Target: a carboxymuconolactone decarboxylase-like domain-containing protein from Pseudoalteromonas.

Target sequence: MLSQQQLYQLLPQLPEALMAMTESAEHQLEPELIHMVRLRVSAINGCRFCIAMHTREAQQSNITEATIAALLNSPAASTFTVTQWAALQWAEALTVLGKHEQLGESMERLQAHYNTEQIVALCAVIIQINGWNRVAIGFDF

Starting minibinder: MKLGEASRKAMRRAEEILNEITKSPKVAKAARRHLRMLRGWFFGIMNEDEEDSDEEVTEEDVDVFVSIARSIIERLKAEDEAQ

In silico complex, binder last:
Amino acid sequence: MLSQQQLYQLLPQLPEALMAMTESAEHQLEPELIHMVRLRVSAINGCRFCIAMHTREAQQSNITEATIAALLNSPAASTFTVTQWAALQWAEALTVLGKHEQLGESMERLQAHYNTEQIVALCAVIIQINGWNRVAIGFDF
Amino acid sequence: MKLGEASRKAMRRAEEILNEITKSPKVAKAARRHLRMLRGWFFGIMNEDEEDSDEEVTEEDVDVFVSIARSIIERLKAEDEAQ
């Protein structure tokens, strides 16, 4: 069974690249939004390790337990600002790629609230957390 | 060494590197956040209870963590200076 340490020792560029992917994104997005996206994507993918990790980060950022529960189960637009909801909808559309028709509508809503630099940053966050989810799920962390 | 001991040593070494590389509070805040995330991914430690695990790791594992941490700190410093 491959351990986390063994994986990172064999290919340290893997965690390094994932960490680097969003280092600039923090400047473009509210920290609260980033935590919400990571939690929601991790819940969609069923990554227990990632859910535990990002729940703690969300709690440390004063995201309420009610909001965390919504992100983990069945989020509703009424729980979030319209700006946050647009990002969460796009994150879901980019995570569950088999329904490409929904991407156009989610992008239009996103563009109403975010500039291009923010949208690129959000894309990086979504890609990063999907990557971490795959590592954790694939190696059963 | 035990996982918790290794994690504490790794974070201590990373903090020393951070303090040597920059005095910027902005960079330090960002770096510490990323280092805590790296700790979670590298050692699997989500809370202090898990730091008491009997699982053992090597000094080489600590060295790999510190190498990655240094890269993170240097990139964050460079990005801040480029602004």
């Amino acid at each position: 069974m491959l351990s986390q340490q063994q994986l990172y020792q064999l290919l340290p560029q893997l965690p390094e690249a994932l960490m680097a992917m969003t280092e600039s994104a923090e400047h473009q997005l509210e920290p609260e939004l980033i935590h919400m996206v990571r939690l929601r994507v991790s819940a969609i993918n069923g990554c227990r390790f990632c859910i535990a990790m990002h729940t703690r980060e969300a709690q440390q950022s004063n995201i309420t337990e009610a909001t965390i529960a919504a992100l983990l189960n069945s989020p509703a637009a009424s729980t979030f600002t319209v700006t946050q909801w647009a990002a969460l909808q796009w994150a879901e559309a980019l995570t569950v790629l088999g329904k490409h028709e929904q991407l156009g509508e989610s992008m239009e809503r996103l563009q109403a609230h975010y500039n291009t630099e923010q949208i690129v940053a959000l894309c990086a966050v979504i890609i990063q957390i999907n990557g971490w989810n795959r590592v954790a799920i694939g190696f059963d962390f | 060494m035990k996982l918790g001991e290794a994690s504490r040593k790794a974070m201590r070494r990373a903090e020393e590197i951070l303090n040597e590389i920059t005095k910027s509070p902005k960079v330090a805040k960002a770096a510490r956040r990323h280092l805590r995330m790296l700790r979670g991914w590298f050692f699997g430690i989500m809370n202090e209870d898990e730091e008491d695990s009997d699982e053992e790791v090597t000094e080489e594992d600590v060295d790999v963590f510190v190498s990655i941490a240094r890269s993170i700190i240097e990139r964050l410093k460079a990005e801040d200076e480029a602004q």

Every structure and binding outcome here was predicted by computation, and none was measured.

## N47E

Binder loop residue N47, which only grazed target R56, became glutamate. For this variant, predicted binding was about unchanged, and the starting design remained the incumbent. E47 made no consistent contact with the target, so the position probably lay too far out for its new charge to pair with the arginine.

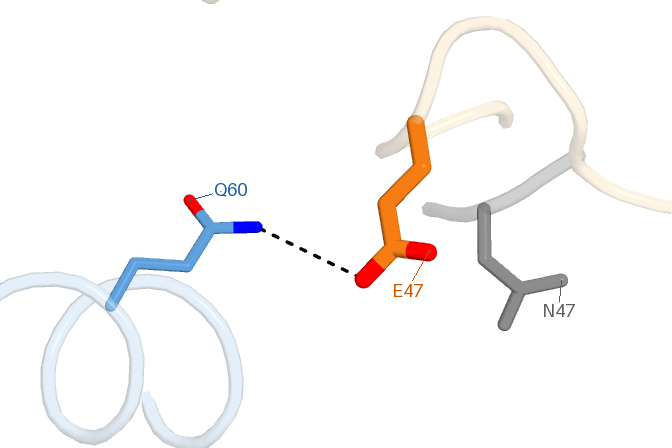
N47E near target Q60, with the old binder overlaid on the new pose, the old side chain gray, the new one orange and the target blue. The close-ups each come from a single predicted structure, whose polar contacts are dashed; only those that persist from model to model count as bonds in the text.

## W41I

In binder helix 2, W41 lay against target F49, C50, M53 and W132 and made backbone hydrogen bonds with target Q4 and Y8. Modelling of W41I gave essentially unaltered binding, and the mutation was not kept. I41 touched target Y8, M53 and W132, while binder M37 and V64 picked up target R38 and P12, respectively. These gains may have offset the loss of the large ring.

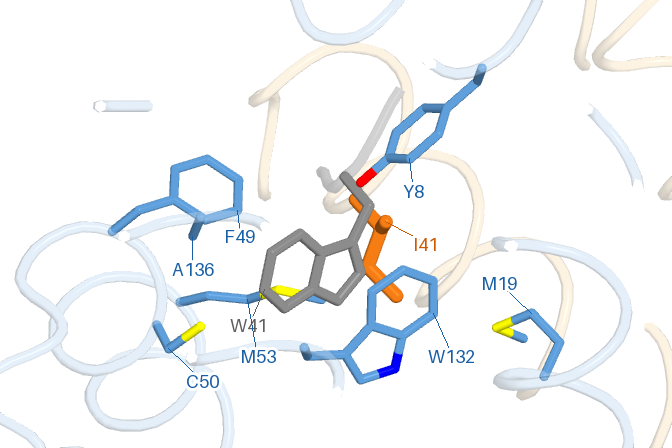
W41I among target Y8, F49, C50, M53 and W132.

## F42R

Binder F42, in helix 2, rested on target Q5 and Y8, with a backbone hydrogen bond to Q5. Engineered into the incumbent, F42R loosened predicted binding and was dropped. The variant could not be placed reliably on the target. A flexible, charged side chain was probably a poor substitute for the flat aromatic face.

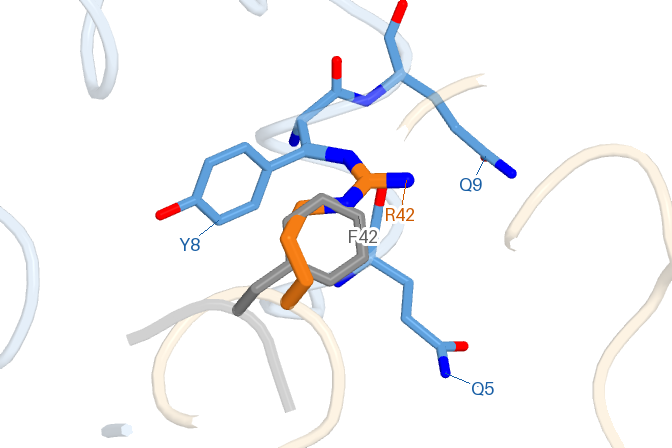
F42R beside target Q5, Y8 and Q9.

## V57K

V57, in a binder loop, also leaned on target Q5 and was changed to lysine. The variant's computed affinity appeared lower than that of the incumbent, which stayed. No dependable binding arrangement emerged, but a long, charged side chain may have fitted badly where the compact valine had been.

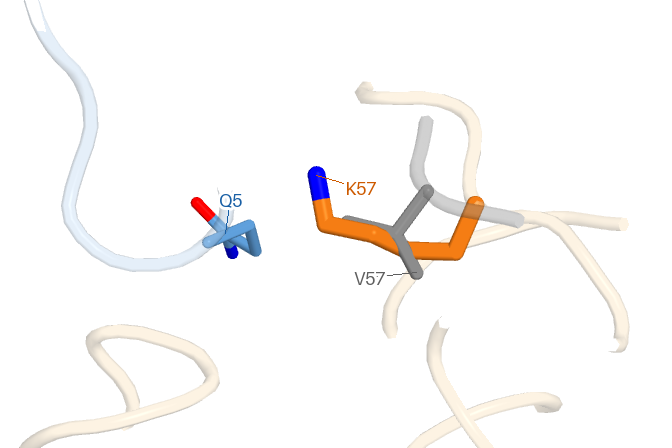
V57K next to target Q5.

## H34W and D61G

This variant combined H34W in binder helix 2 with D61G in helix 3. H34 had touched target M19, E23 and E26, hydrogen bonding to the last, while D61 had touched target Q5 and hydrogen bonded to target Q9. For the pair, modelled binding deteriorated, and neither mutation was kept. The binder's placement was uncertain. Tryptophan's bulk or glycine's tendency to destabilize helices could have been responsible, but their effects were not separated.

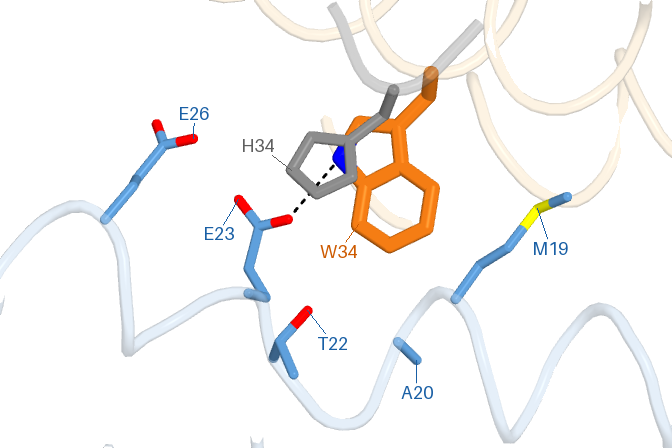
H34W with target M19, E23 and E26.

## D61E

Binder D61, in contact with target Q5 and Q9, was lengthened by one methylene to glutamate. The prediction was greatly improved binding, and D61E became the incumbent. E61 lay against both glutamines, although the hydrogen bond to target Q9 was gone. Binder F43 gained contact with target Q5 and binder V64 with target P12, while binder M46 lost target F49. Since the charge was unchanged, the extra reach probably helped, perhaps along with glutamate's greater preference for helices.

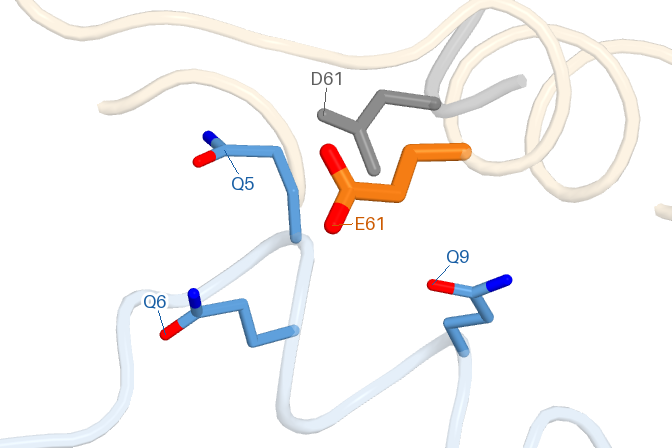
D61E alongside target Q5, Q6 and Q9.

## F42H

Histidine replaced binder F42, the ring that sat against target Q5 and Y8. Built into the incumbent, this mutation sharply weakened predicted binding and was discarded. As with arginine, the complex had no trustworthy geometry. The two results suggested that this spot favored a nonpolar side chain, and that a smaller, polar ring was not enough.

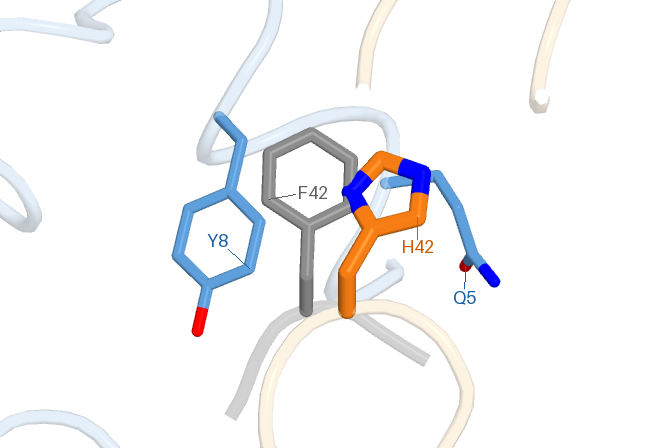
F42H beside target Q5 and Y8.

## F43Q

Binder F43, in helix 2, touched target Q5 in the incumbent and was mutated to glutamine. The variant's predicted affinity seemed lower, so phenylalanine stayed. Q43 merely brushed target Q5, although binder V64 gained a contact with target Y8. The amide likely offered less packing surface than the ring had.

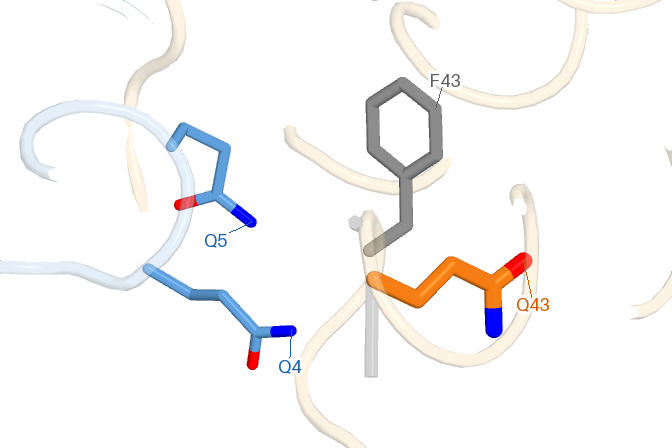
F43Q near target Q4 and Q5.

## W41Y

Tyrosine replaced binder W41, which sat among target F49, C50, M53 and W132 and had a backbone hydrogen bond with target Q4. For W41Y, binding was predicted to improve, and it became the incumbent, carrying D61E with it. Y41 kept all four hydrophobic partners and, while losing the bond to Q4, added packing and a hydrogen bond with target H54. Tyrosine apparently suited a mostly nonpolar pocket with one polar partner within reach of its hydroxyl.

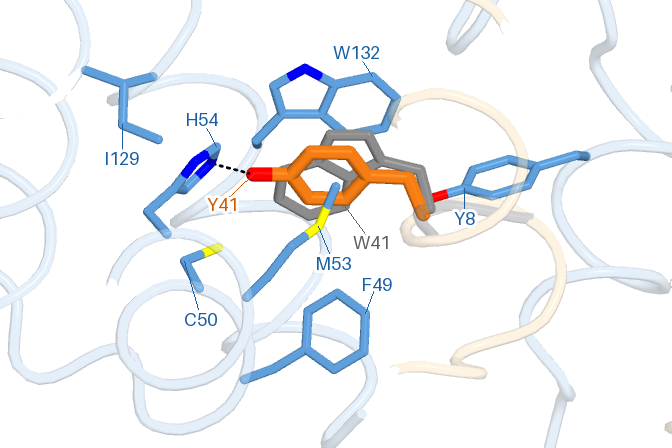
W41Y among target F49, C50, M53, H54 and W132.

## V57Q

Binder loop residue V57, still against target Q5, became glutamine. The model returned severely impaired binding, and the mutation was rejected. Q57 continued to touch target Q5, so the contacts did not explain the drop. Taken with V57K, the result suggested that the loop preferred a short, branched, nonpolar residue.

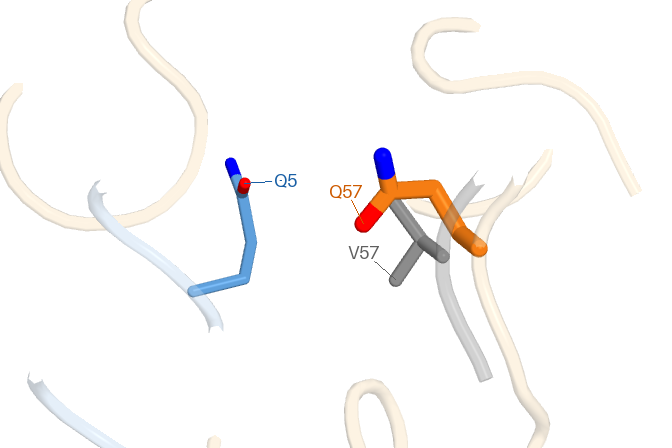
V57Q next to target Q5.

## E60D and R75E

Both mutations lay in binder helix 3, where E60 had only skimmed target Q9 and R75 had formed salt bridges with target E16 and E23. Introduced together, they greatly loosened predicted binding and were not kept. D60 remained marginal, while E75 lost both bridges and placed its negative charge against target E23. The charge reversal was the likelier cause, though neither mutation was tested alone.

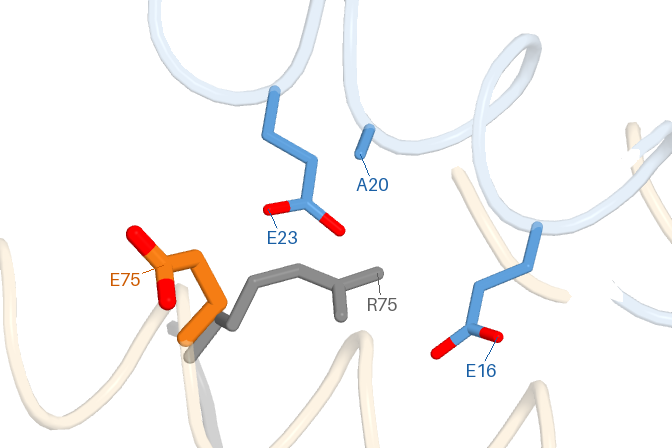
R75E facing target E16, A20 and E23.

## F43R

Arginine was placed at binder position 43, where phenylalanine had rested on target Q5. Compared with the incumbent's, this variant's modelled affinity was far lower, and it was set aside. R43 made only glancing contact with target Q4, Q5 and F49. Binder F42 and V57 both lost their packing against target Q5, and binder E79 lost a hydrogen bond to target H27. New contacts from binder Y41 to target Y8 and binder F42 to target P15 apparently could not replace the nonpolar cluster around Q5.

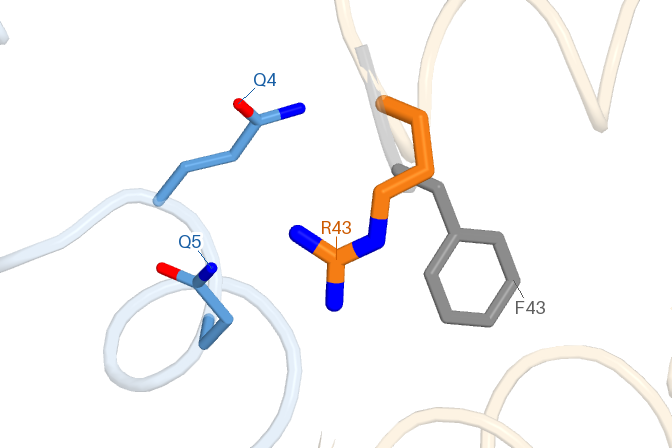
F43R near target Q4 and Q5.

## Y41F

This mutation removed the hydroxyl from binder Y41, which hydrogen bonded to target H54 amid target F49, C50, M53 and W132. For Y41F, binding was expected to deteriorate, so tyrosine was retained. F41 lost target C50 and H54. Binder M37 and M46 came off target M53, while binder I45 gained target A52 and M53. The result supported the idea that the hydroxyl anchored the ring in its pocket.

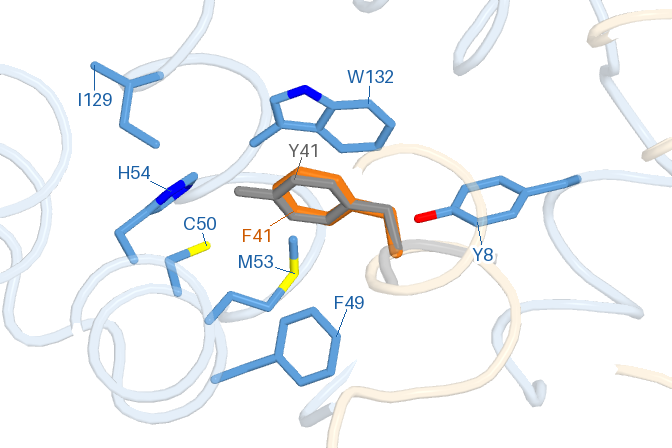
Y41F among target F49, C50, M53, H54 and W132.

## M46Q and E61Y

Binder loop residue M46 had touched target A52, M53 and R56, with a backbone hydrogen bond to R56, and binder E61 had lain against target Q5 and Q9. Modelling M46Q with E61Y gave roughly unaltered binding, and the incumbent stood. Q46 scarcely reached target R56, whereas Y61 hydrogen bonded to target Q4 and touched target Q5 and Y8. Among other shifts, binder F42 left target Q5 and gained target P15. Gains and losses may have cancelled, or both mutations may have mattered little.

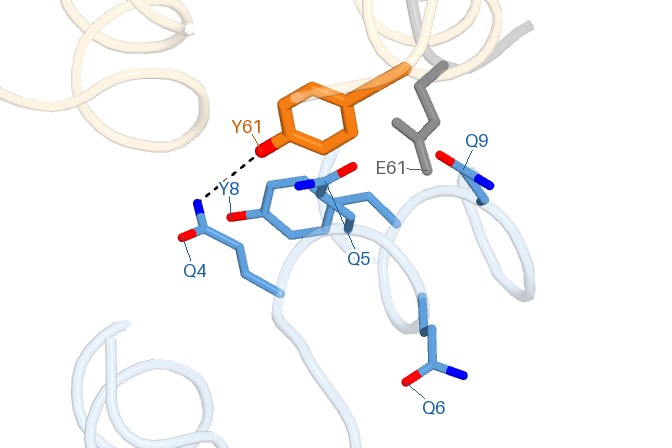
E61Y with target Q4, Q5, Y8 and Q9.

## E61P and I68K

In binder helix 3, proline replaced E61, next to target Q5 and Q9, and lysine replaced I68, which covered target P15 and E16. Put into the incumbent, the pair weakened computed binding drastically and was dropped. No reliable complex was obtained. Proline may have distorted the helix, and lysine may have spoiled nonpolar packing despite the nearby glutamate, but the blame could not be divided.

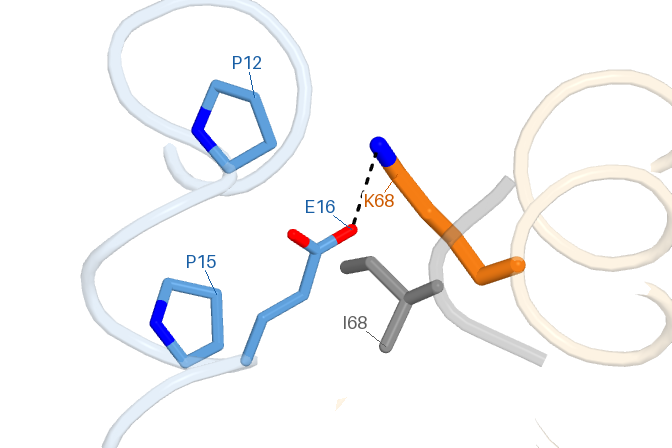
I68K beside target P12, P15 and E16.

## Y41A

Binder Y41, in contact with target F49, C50, M53, H54 and W132, was cut back to alanine. The variant's predicted affinity appeared lower than the incumbent's, and Y41 stayed. A41 reached only target W132. Binder M37 and M46 also lost target M53, and binder F42 lost its packing against target Q5. A methyl group presumably could neither fill the pocket nor replace the hydrogen bond.

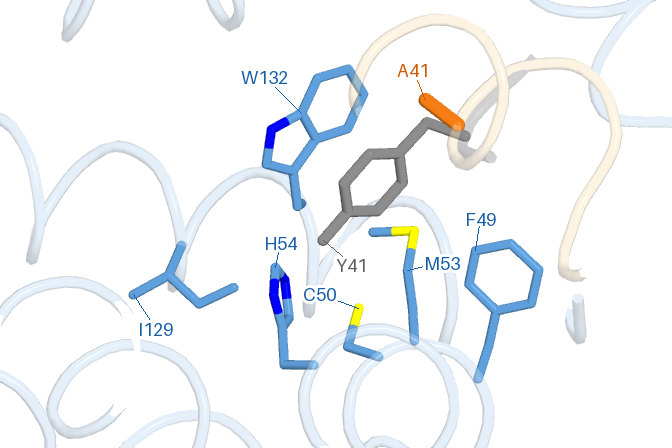
Y41A among target F49, C50, M53, H54 and W132.

## L76F

L76, in binder helix 3, made only faint contact with target E23 and was enlarged to phenylalanine. For this variant, modelled binding stayed about the same, and leucine was kept. F76 settled against target E23, while binder E79 lost its packing against target S24. A larger nonpolar group probably had little to gain on this acidic surface.

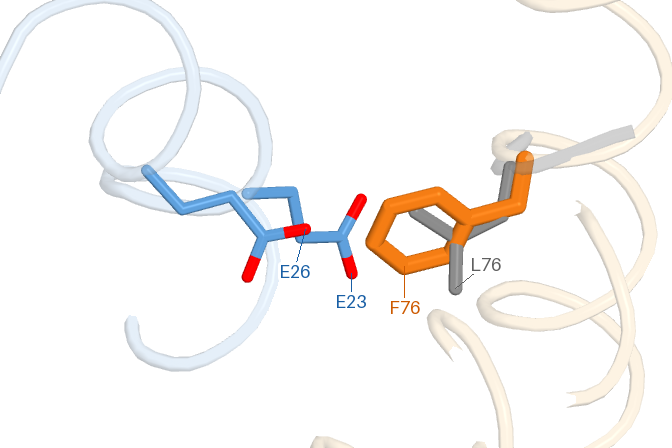
L76F near target E23 and E26.

## E61Q and E79I

Two glutamates in binder helix 3 were changed, E61 to glutamine and E79 to isoleucine. E61 had touched target Q5 and Q9, and E79 had hydrogen bonded to target S24 and H27. The prediction was improved binding, and the variant became the incumbent. Q61 kept both contacts and added a hydrogen bond to target Q9. I79 gave up its predecessor's partners and joined binder L76 against target E23, while binder H34 shifted from target E23 to M19. The new bond or reduced negative charge near an acidic surface may have helped, but neither mutation could be credited alone.

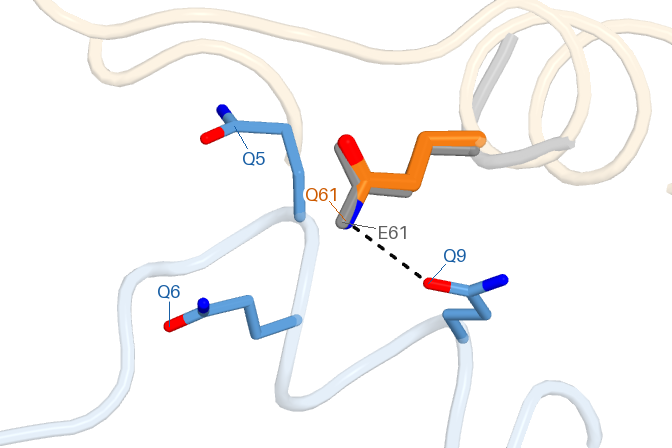
E61Q alongside target Q5, Q6 and Q9.

## Overall design and target preferences

The best design carried W41Y, D61Q (by way of D61E) and E79I. It was predicted to bind far better than the starting design, with a confidently modelled interface.

Final sequence: MKLGEASRKAMRRAEEILNEITKSPKVAKAARRHLRMLRGYFFGIMNEDEEDSDEEVTEEQVDVFVSIARSIIERLKAIDEAQ

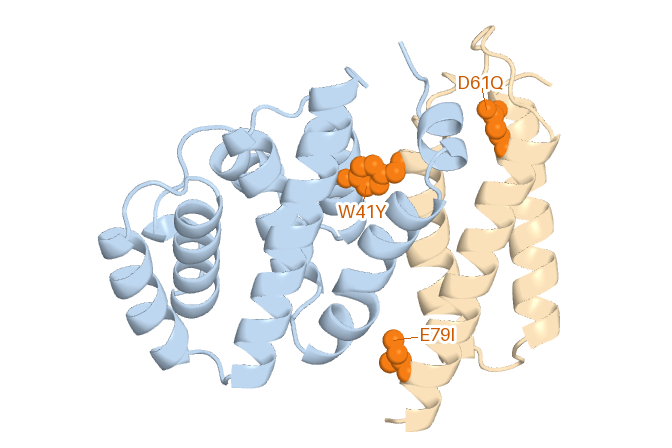
The final complex, with the target pale blue, the binder pale orange and the side chains that differ from the start as orange spheres.

The predictions favored tyrosine at binder position 41, with its ring against target F49, C50, M53 and W132 and a hydrogen bond to target H54. Around target Q5, they favored nonpolar binder residues F42, F43 and V57, where every polar or charged replacement tried fared worse. At binder position 61, glutamate far outperformed the shorter aspartate, and glutamine did better still when paired with I79.

Further along the interface, binder H34, M37, L38 and I72 gathered around target M19, and binder I68 covered target P15. Binder R33 and R75 supplied positive charge, the first for target E26 and the second for target E16 and E23. None of these positions was tested alone, so their roles rested mainly on modelled contacts.

The predictions argued against removing the hydroxyl or ring from binder Y41 and against polar side chains at binder positions 42, 43 and 57. On the weaker evidence of paired mutations, they also disfavored glycine or proline at 61, tryptophan at 34, lysine at 68 and a negative charge at 75.